# Substitutions in a nanobody against a DUF4494 domain-containing protein

Target, a DUF4494 domain-containing protein: MDEKFFVAKLTFSLPDENTGKMKKVREEKLVKGYSVTDVEAKVTEKYQNFTQDWRITAVSESKIDEVFQ

Starting nanobody, numbered sequentially along the chain: QVQLVESGGGSVQAGGSLRLSCVASGDIDIIDAVGWFRQAPGKEREGVAALNVRGGSTYYADSVKGRFTVSLDNAKNTVYLQMNSLKPEDTALYYCAASLIAGGNLLNRHYYQYWGQGTQVTVSA

A model of the two together, with the target as the first chain:
Amino acid sequence: MDEKFFVAKLTFSLPDENTGKMKKVREEKLVKGYSVTDVEAKVTEKYQNFTQDWRITAVSESKIDEVFQ
Amino acid sequence: QVQLVESGGGSVQAGGSLRLSCVASGDIDIIDAVGWFRQAPGKEREGVAALNVRGGSTYYADSVKGRFTVSLDNAKNTVYLQMNSLKPEDTALYYCAASLIAGGNLLNRHYYQYWGQGTQVTVSA
């Protein structure tokens, strides 16, 4: 069983450098994994010690089948 | 667990150049951005230069644009800060930092989870 590409969408709550007000920073990660659950676990492991508020907002399989470099 | 060790600091006359190095070790595959920060006595730590590890985009404070260049050598897991046309106001303790976040304002110190011990740069008139 081969890994597939997934897109994980994340939101971080981080202070703005100029104002100090919390703002949302959104990121998308391309992650190889076997399932949505597998990818969610991998992303959670990466950010589990992150000190600011964060969450996974979506994980979905991607149509991307190659990262050309 | 990421460890960062800076080197290359020293004393130089105004107009001179220095290159700082930052060697990363440990679980470095999780790093999405690296940055250089500096802190002069009595001032807050400020962002100087940053690099998105994934896309290679670079960011600079206005005070150093055109004079400083951040770069990455993936083979050596080393981040460099080339500092040219140095001024006395560049005198500070320079820190290397690593972030698990690739977007947003990468000069914002609150984005960074891992920090080195710092290397002193002193620029005399």
């Amino acid at each position: 069983m081969d890994e597939k590409f997934f897109v994980a969408k994340l939101t971080f709550s981080l202070p703005d450098e100029n104002t100090g007000k919390m703002k949302k920073v959104r990121e998308e990660k391309l992650v190889k994994g076997y399932s949505v659950t597998d990818v969610e676990a991998k992303v959670t492991e990466k950010y589990q010690n992150f000190t600011q508020d964060w969450r996974i907002t979506a994980v979905s399989e991607s149509k991307i089948d190659e990262v050309f470099q | 667990q990421v460890q960062l060790v800076e080197s290359g600091g020293g004393s130089v006359q105004a107009g001179g150049s220095l290159r700082l190095s930052c060697v990363a070790s440990g679980d470095i595959d999780i790093i999405d951005a690296v940055g250089w920060f500096r802190q002069a006595p009595g001032k807050e730590r400020e962002g100087v230069a940053a690099l998105n590890v994934r896309g290679g985009s670079t960011y600079y404070a206005d005070s150093v644009k055109g004079r400083f260049t951040v770069s990455l050598d993936n083979a050596k897991n080393t981040v460099y800060l080339q500092m040219n046309s140095l001024k006395p106001e560049d005198t500070a303790l320079y820190y290397c930092a690593a972030s698990l976040i690739a977007g947003g304002n990468l000069l914002n110190r609150h984005y960074y989870q891992y920090w080195g011990q710092g290397t002193q740069v002193t620029v005399s008139a």

All structures and binding effects here are computational predictions, not experimental measurements.

## I30Y/G103S/H110Y

With I30Y in CDR1 and G103S/H110Y in CDR3, predicted affinity rises. Y30 lies against the target's helical K46, replacing a backbone hydrogen bond. S103 keeps glycine's backbone bond to target strand residue E27 and adds another hydrogen bond, as suits a hydroxyl beside a carboxylate. Y110 extends histidine's contact with target P15 to E17. Any of these could contribute, and all three substitutions are carried forward.

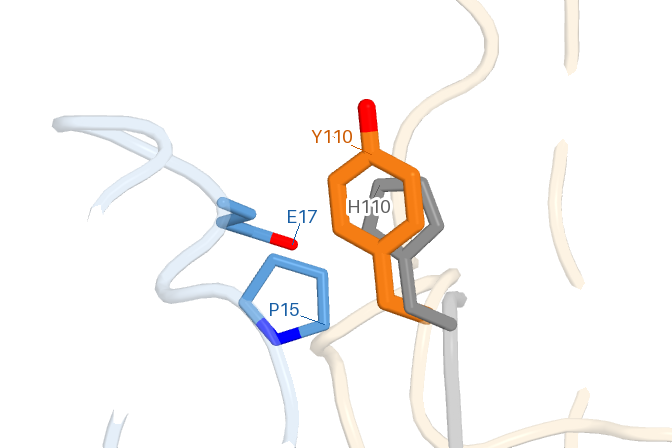
H110Y beside target P15 and E17, with the old side chain gray, the new one orange and target residues blue. Each close-up shows one of several predicted models, with close polar atoms joined by dashes; the text counts only contacts that most of the models share.

## Y30I/S103G/Y110G

Y30I/S103G/Y110G is predicted to bind much more weakly than the best design so far. The complex cannot be modelled reliably, but the variant gives up two aromatic rings and the hydroxyl beside target E27, and the glycines may loosen CDR3.

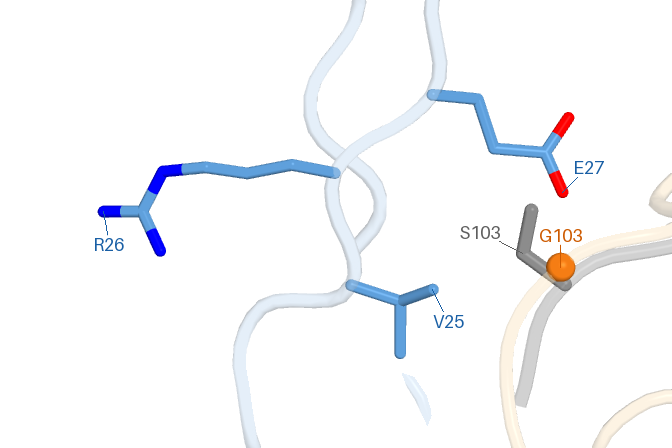
S103G beside target V25, R26 and E27.

## L100R/L107Y/Q113Y

Predicted affinity falls sharply with L100R/L107Y/Q113Y, all in CDR3. L100 had rested against target Y47 and bonded to it through the backbone, Q113 lay against target F50, and L107 was peripheral. Arginine may suit that aromatic patch poorly, though the new placement is uncertain.

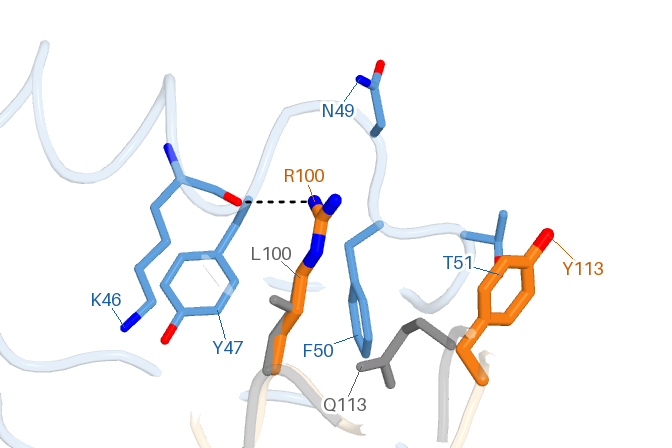
L100R/Q113Y near target K46, Y47 and F50.

## L100M/A102D/Y111D

For L100M/A102D/Y111D, predicted affinity is far lower, and no dependable structure emerges. A102 had a backbone bond to target E27, and Y111 covered target L14. The aspartates would plausibly put charge beside another acid and against a hydrophobic side chain.

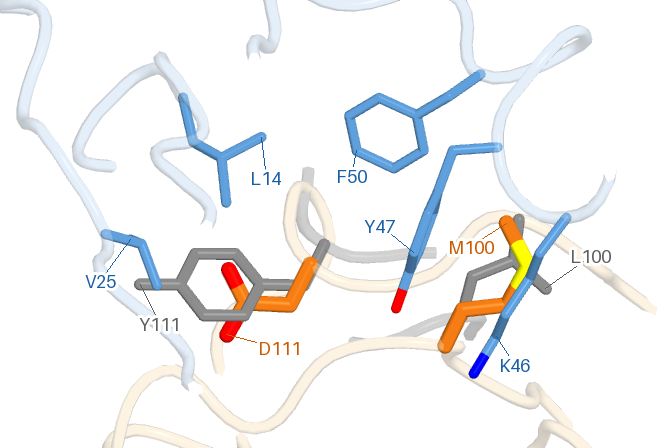
L100M/Y111D near target L14, V25 and Y47.

## Y30I/Y110F/Y111F

Y30I/Y110F/Y111F lowers predicted affinity. F110 retains target P15 and E17, and F111 adds V25 to its L14 contact. However, I30 only grazes target K46, and the nanobody's I101 loses target L14. Those losses may outweigh the gain.

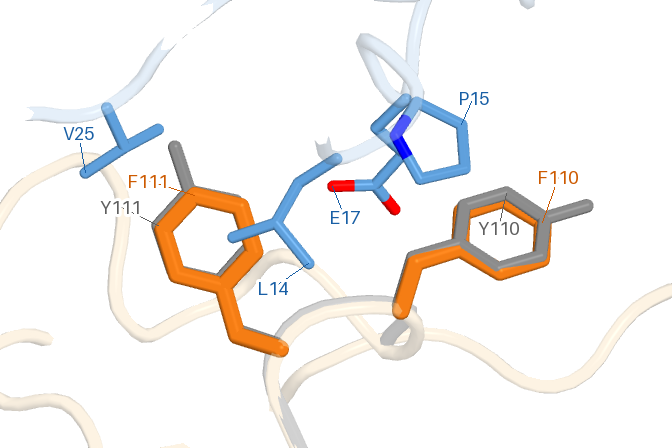
Y110F/Y111F against target L14, P15, E17 and V25.

## D32Q/A102K/N108V

Predicted affinity decreases greatly with D32Q/A102K/N108V. Glutamine cannot make the salt bridges from CDR1's D32 to target K29 and K46, and valine lacks the amide of N108, which hydrogen-bonded to the target's P15 backbone. Lysine also adds bulk where A102 meets the strand. The model is too uncertain to separate these effects.

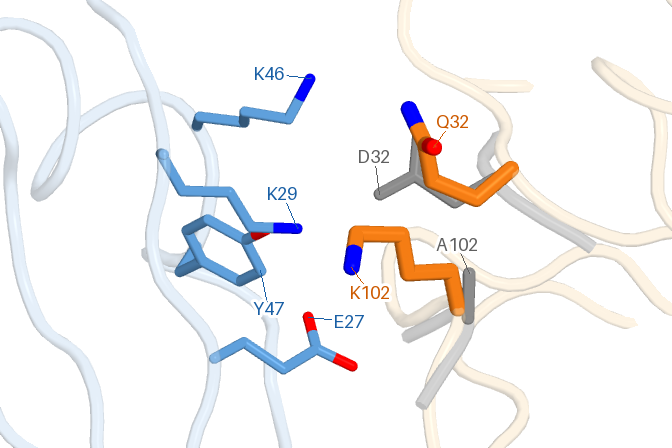
D32Q/A102K near target E27, K29 and K46.

## L100P/S103T/R109K

L100P/S103T/R109K is predicted to bind more weakly. Proline has no backbone NH and could disturb the bond from position 100 to target Y47, while threonine adds a branch close to target E27. R109 had only brushed target E17. The variant's own contacts are unresolved.

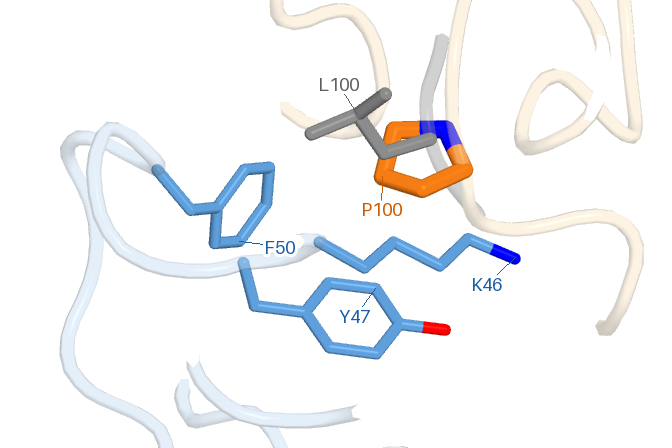
L100P beside target K46, Y47 and F50.

## I101L/N108P/Y111R

With I101L/N108P/Y111R in CDR3, predicted affinity increases. L101 keeps target F12 and contacts E27, but leaves L14 and F50. P108 loses asparagine's hold on target P15 and E17, and R111 shifts from target L14 to V25. Meanwhile the nanobody's L100 gains target F50, and Y110 trades P15 for L14 and D16.

The contacts do not clearly explain the gain; proline may steady the loop, and arginine may suit the acidic surroundings. All three are kept in the best design so far.

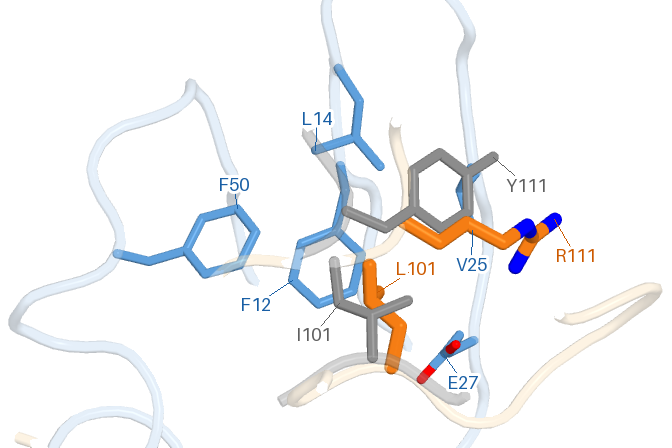
I101L/Y111R among target F12, L14, V25, E27 and F50.

## Y30R/S57R/S103A

Predicted affinity is much lower for Y30R/S57R/S103A. R30 hydrogen-bonds to the target's K46 backbone, but replaces the ring's packing and brings positive charge near a lysine. A103 still meets target E27 and keeps the backbone bond, without serine's extra one. Position 57, in CDR2, stays off the target, so the other two substitutions are likelier causes.

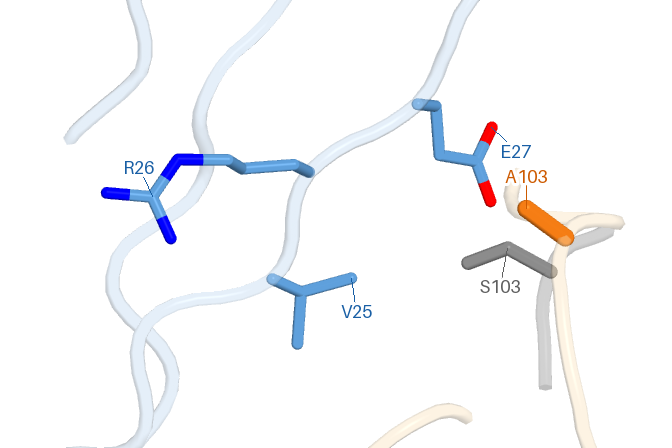
S103A beside target V25, R26 and E27.

## L100W/L101M/R109Y

L100W/L101M/R109Y brings a large fall in predicted affinity. W100 adds target N49, M101 spreads to target L14, V25 and F50, and Y109 hydrogen-bonds to target D16 and N18. Yet the salt bridge from R109 to target E17 disappears, as do S103's extra bond to E27 and Y110's contact with L14. Broader contact apparently does not repay these losses.

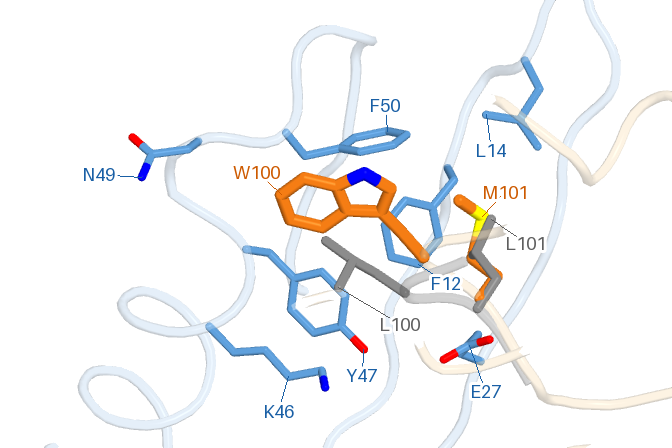
L100W/L101M among target F12, L14, Y47, N49 and F50.

## Y30I/L101F/Y110V

Y30I/L101F/Y110V is predicted to bind far more weakly, with no trustworthy arrangement of the complex. It removes the rings that lay against target K46 and against L14, D16 and K23. Phenylalanine at 101 might also crowd target F12.

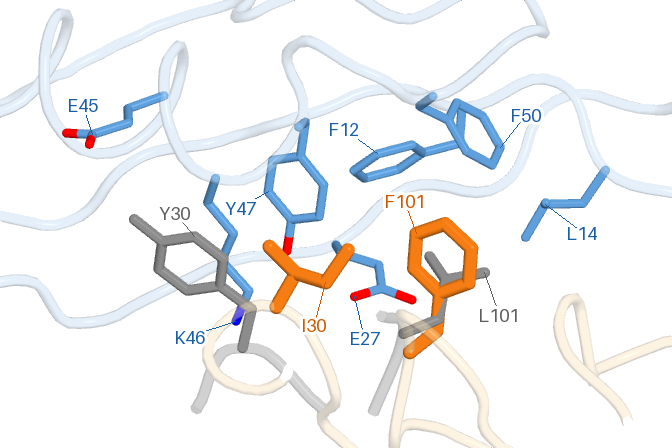
L101F/Y30I near target F12, E27, K46 and F50.

## Y30I/L101I/Y110G

Predicted affinity falls steeply with Y30I/L101I/Y110G. Isoleucine at 101 worked in earlier designs, so suspicion rests more on losing the ring beside target K46 and the entire side chain at 110. The new contacts cannot be read reliably.

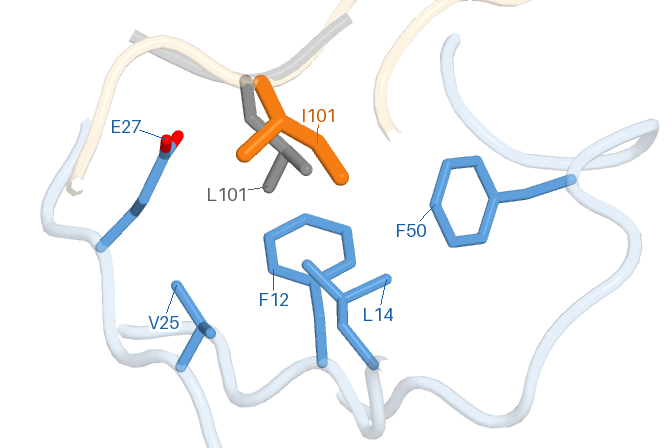
L101I among target F12, L14, E27 and F50.

## I28T/G55S/Y110T

For I28T/G55S/Y110T, predicted affinity is higher. Positions 28 in CDR1 and 55 in CDR2 make no lasting target contact before or after. T110 leaves target L14, D16 and K23 to sit against P15 and E17, hydrogen-bonding to the P15 backbone. The nanobody's L101 regains target L14, P108 reaches E17, and R109 adds a backbone bond to E17, although L100 loses F50.

A small polar residue may let CDR3 settle closer to the target's loop, but its effect is not isolated. All three substitutions are carried forward.

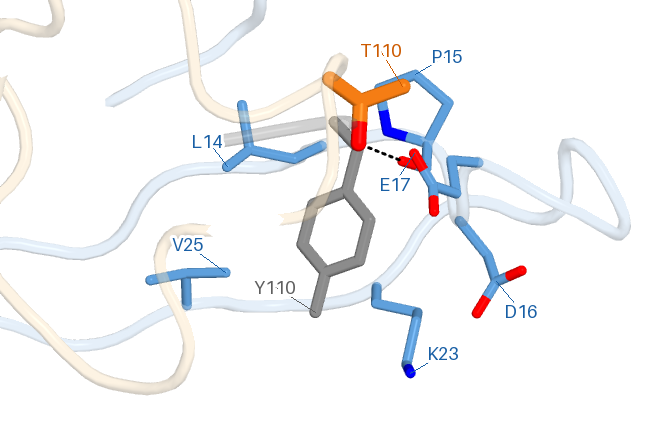
Y110T near target L14, P15, D16 and E17.

## L101K/A102N/Q113A

Predicted affinity drops far below that of the best design so far with L101K/A102N/Q113A. Lysine would put a charge among target F12, L14 and F50, asparagine enlarges the residue bonded to E27, and alanine shortens the one touching F50. These are inferences, since the docking is uncertain.

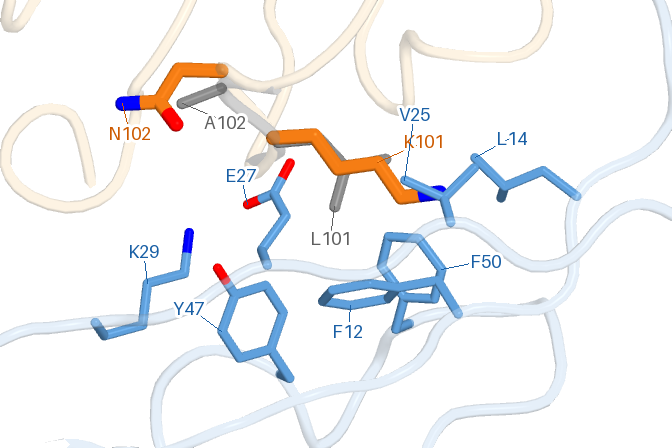
L101K/A102N, laid onto the earlier design's pose, near target F12, L14, E27 and F50.

## L101Y/L107D/T110I

L101Y/L107D/T110I sharply decreases predicted affinity and leaves the binding mode undefined. Tyrosine may be too large for leucine's site by target F12, aspartate adds an acid near target E17, and isoleucine lacks threonine's hydroxyl beside target P15.

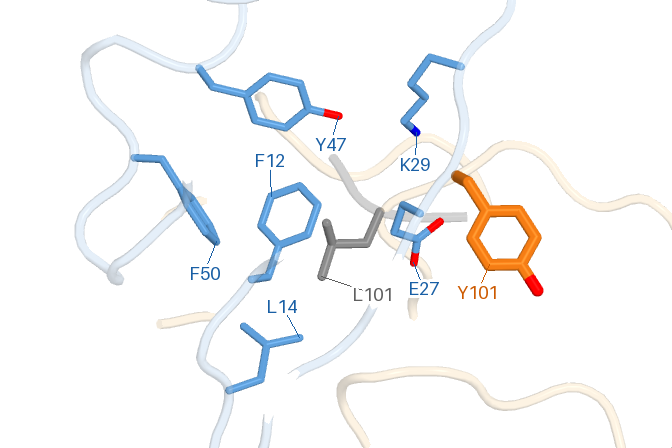
L101Y among target F12, L14, Y47 and F50.

## Y30V/L100Y/S103G

With Y30V/L100Y/S103G, predicted affinity is much lower. V30 scarcely reaches target K46, where tyrosine had both packing and a backbone bond. Y100 gains target F50 but loses the backbone bond to Y47, and G103 retains only its backbone bond to target E27. R109 also loses hydrogen bonds to target E17, suggesting that CDR3 has shifted.

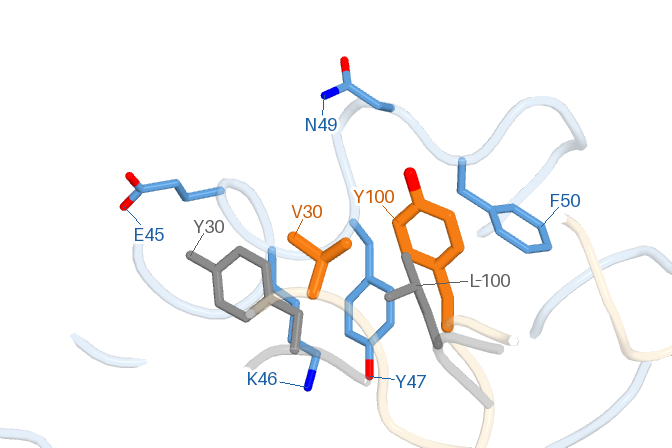
L100Y/Y30V near target K46, Y47 and F50.

## R54P/L107V/T110I

R54P/L107V/T110I is predicted to bind much more weakly. P54 in CDR2 removes a positive charge near target K46, V107 is out of contact, and R111 gains target L14. However, I110 touches target P15 without a hydrogen bond, and R109 loses its packing and backbone-mediated bonds to target E17. This fits a role for threonine in holding that segment, though proline could also distort CDR2.

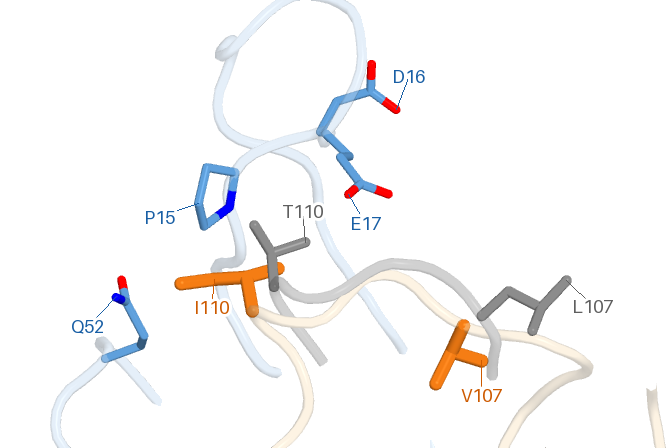
T110I/L107V near target P15, D16 and E17.

## D32Y/L101V/R109K

Predicted affinity decreases markedly for D32Y/L101V/R109K, and the interface is not reliably modelled. Tyrosine forfeits the salt bridges to target K29 and K46, and valine has less reach toward F12, L14 and F50. Lysine keeps the charge at 109 but may not reproduce arginine's fit against target E17.

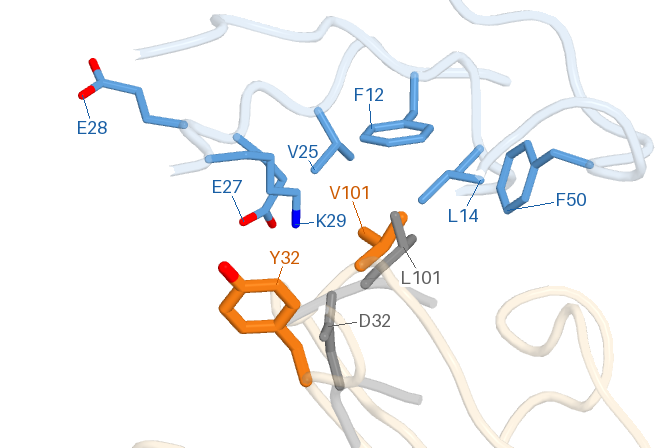
L101V/D32Y near target F12, L14, K29 and F50.

## L100F/P108R/R111Y

L100F/P108R/R111Y lowers predicted affinity greatly. It enlarges the side chain against target Y47, removes proline's restraint beside E17, and takes the charge from the residue touching V25. Without a dependable model, the cause stays open.

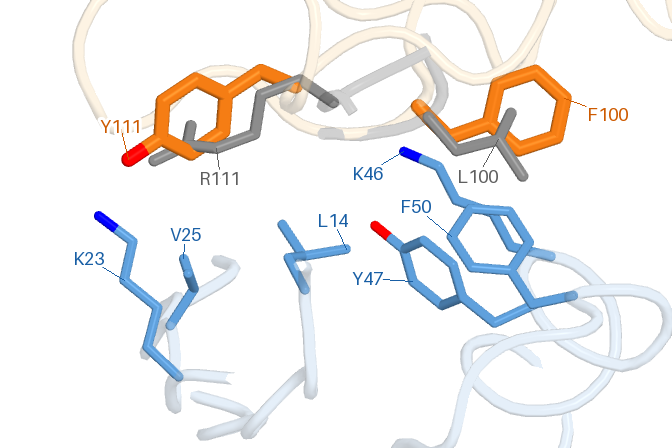
L100F/R111Y near target L14, V25, Y47 and F50.

## What the predictions favor

The best design overall carries I28T/I30Y/G55S/I101L/G103S/N108P/Y110T/Y111R relative to the start, with its tyrosine at 110 having itself replaced the original histidine. Its modelled interface is confident, and its predicted affinity is far higher than the starting nanobody's.

Final sequence: QVQLVESGGGSVQAGGSLRLSCVASGDTDYIDAVGWFRQAPGKEREGVAALNVRSGSTYYADSVKGRFTVSLDNAKNTVYLQMNSLKPEDTALYYCAASLLASGNLLPRTRYQYWGQGTQVTVSA

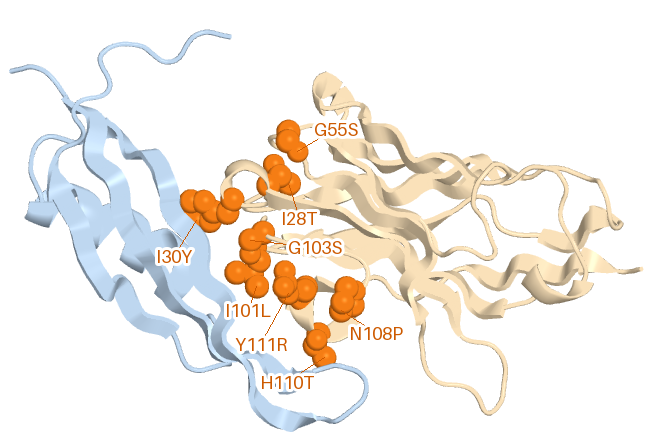
The final complex, with the target pale blue, the nanobody pale orange and side chains that differ from the start as orange spheres.

Because substitutions always came in groups, these preferences are inferred. CDR3 carries most of the interface. The predictions favor leucine at 100 against target Y47, and a medium aliphatic residue, leucine in the best design, at 101 among target F12, L14 and F50. Small residues follow: A102 and S103 bond to target E27 through their backbones, and serine adds a hydroxyl. Around target P15 and E17, the favored set is rigid P108, cationic R109 and hydrogen-bonding T110, with R111 against target V25 and Q113 against F50.

In CDR1, the predictions favor aromatic Y30 against target K46 and acidic D32 paired with K29 and K46, despite the nearby E27.

They disfavor variants that put charged or aromatic residues at 100 or 101, enlarge 102, remove the hydroxyl at 103, the ring at 30 or the charge at 32, or place glycine or a purely hydrophobic residue at 110. Extra contact area does not appear to help when it costs the polar bonds to target E17 and E27.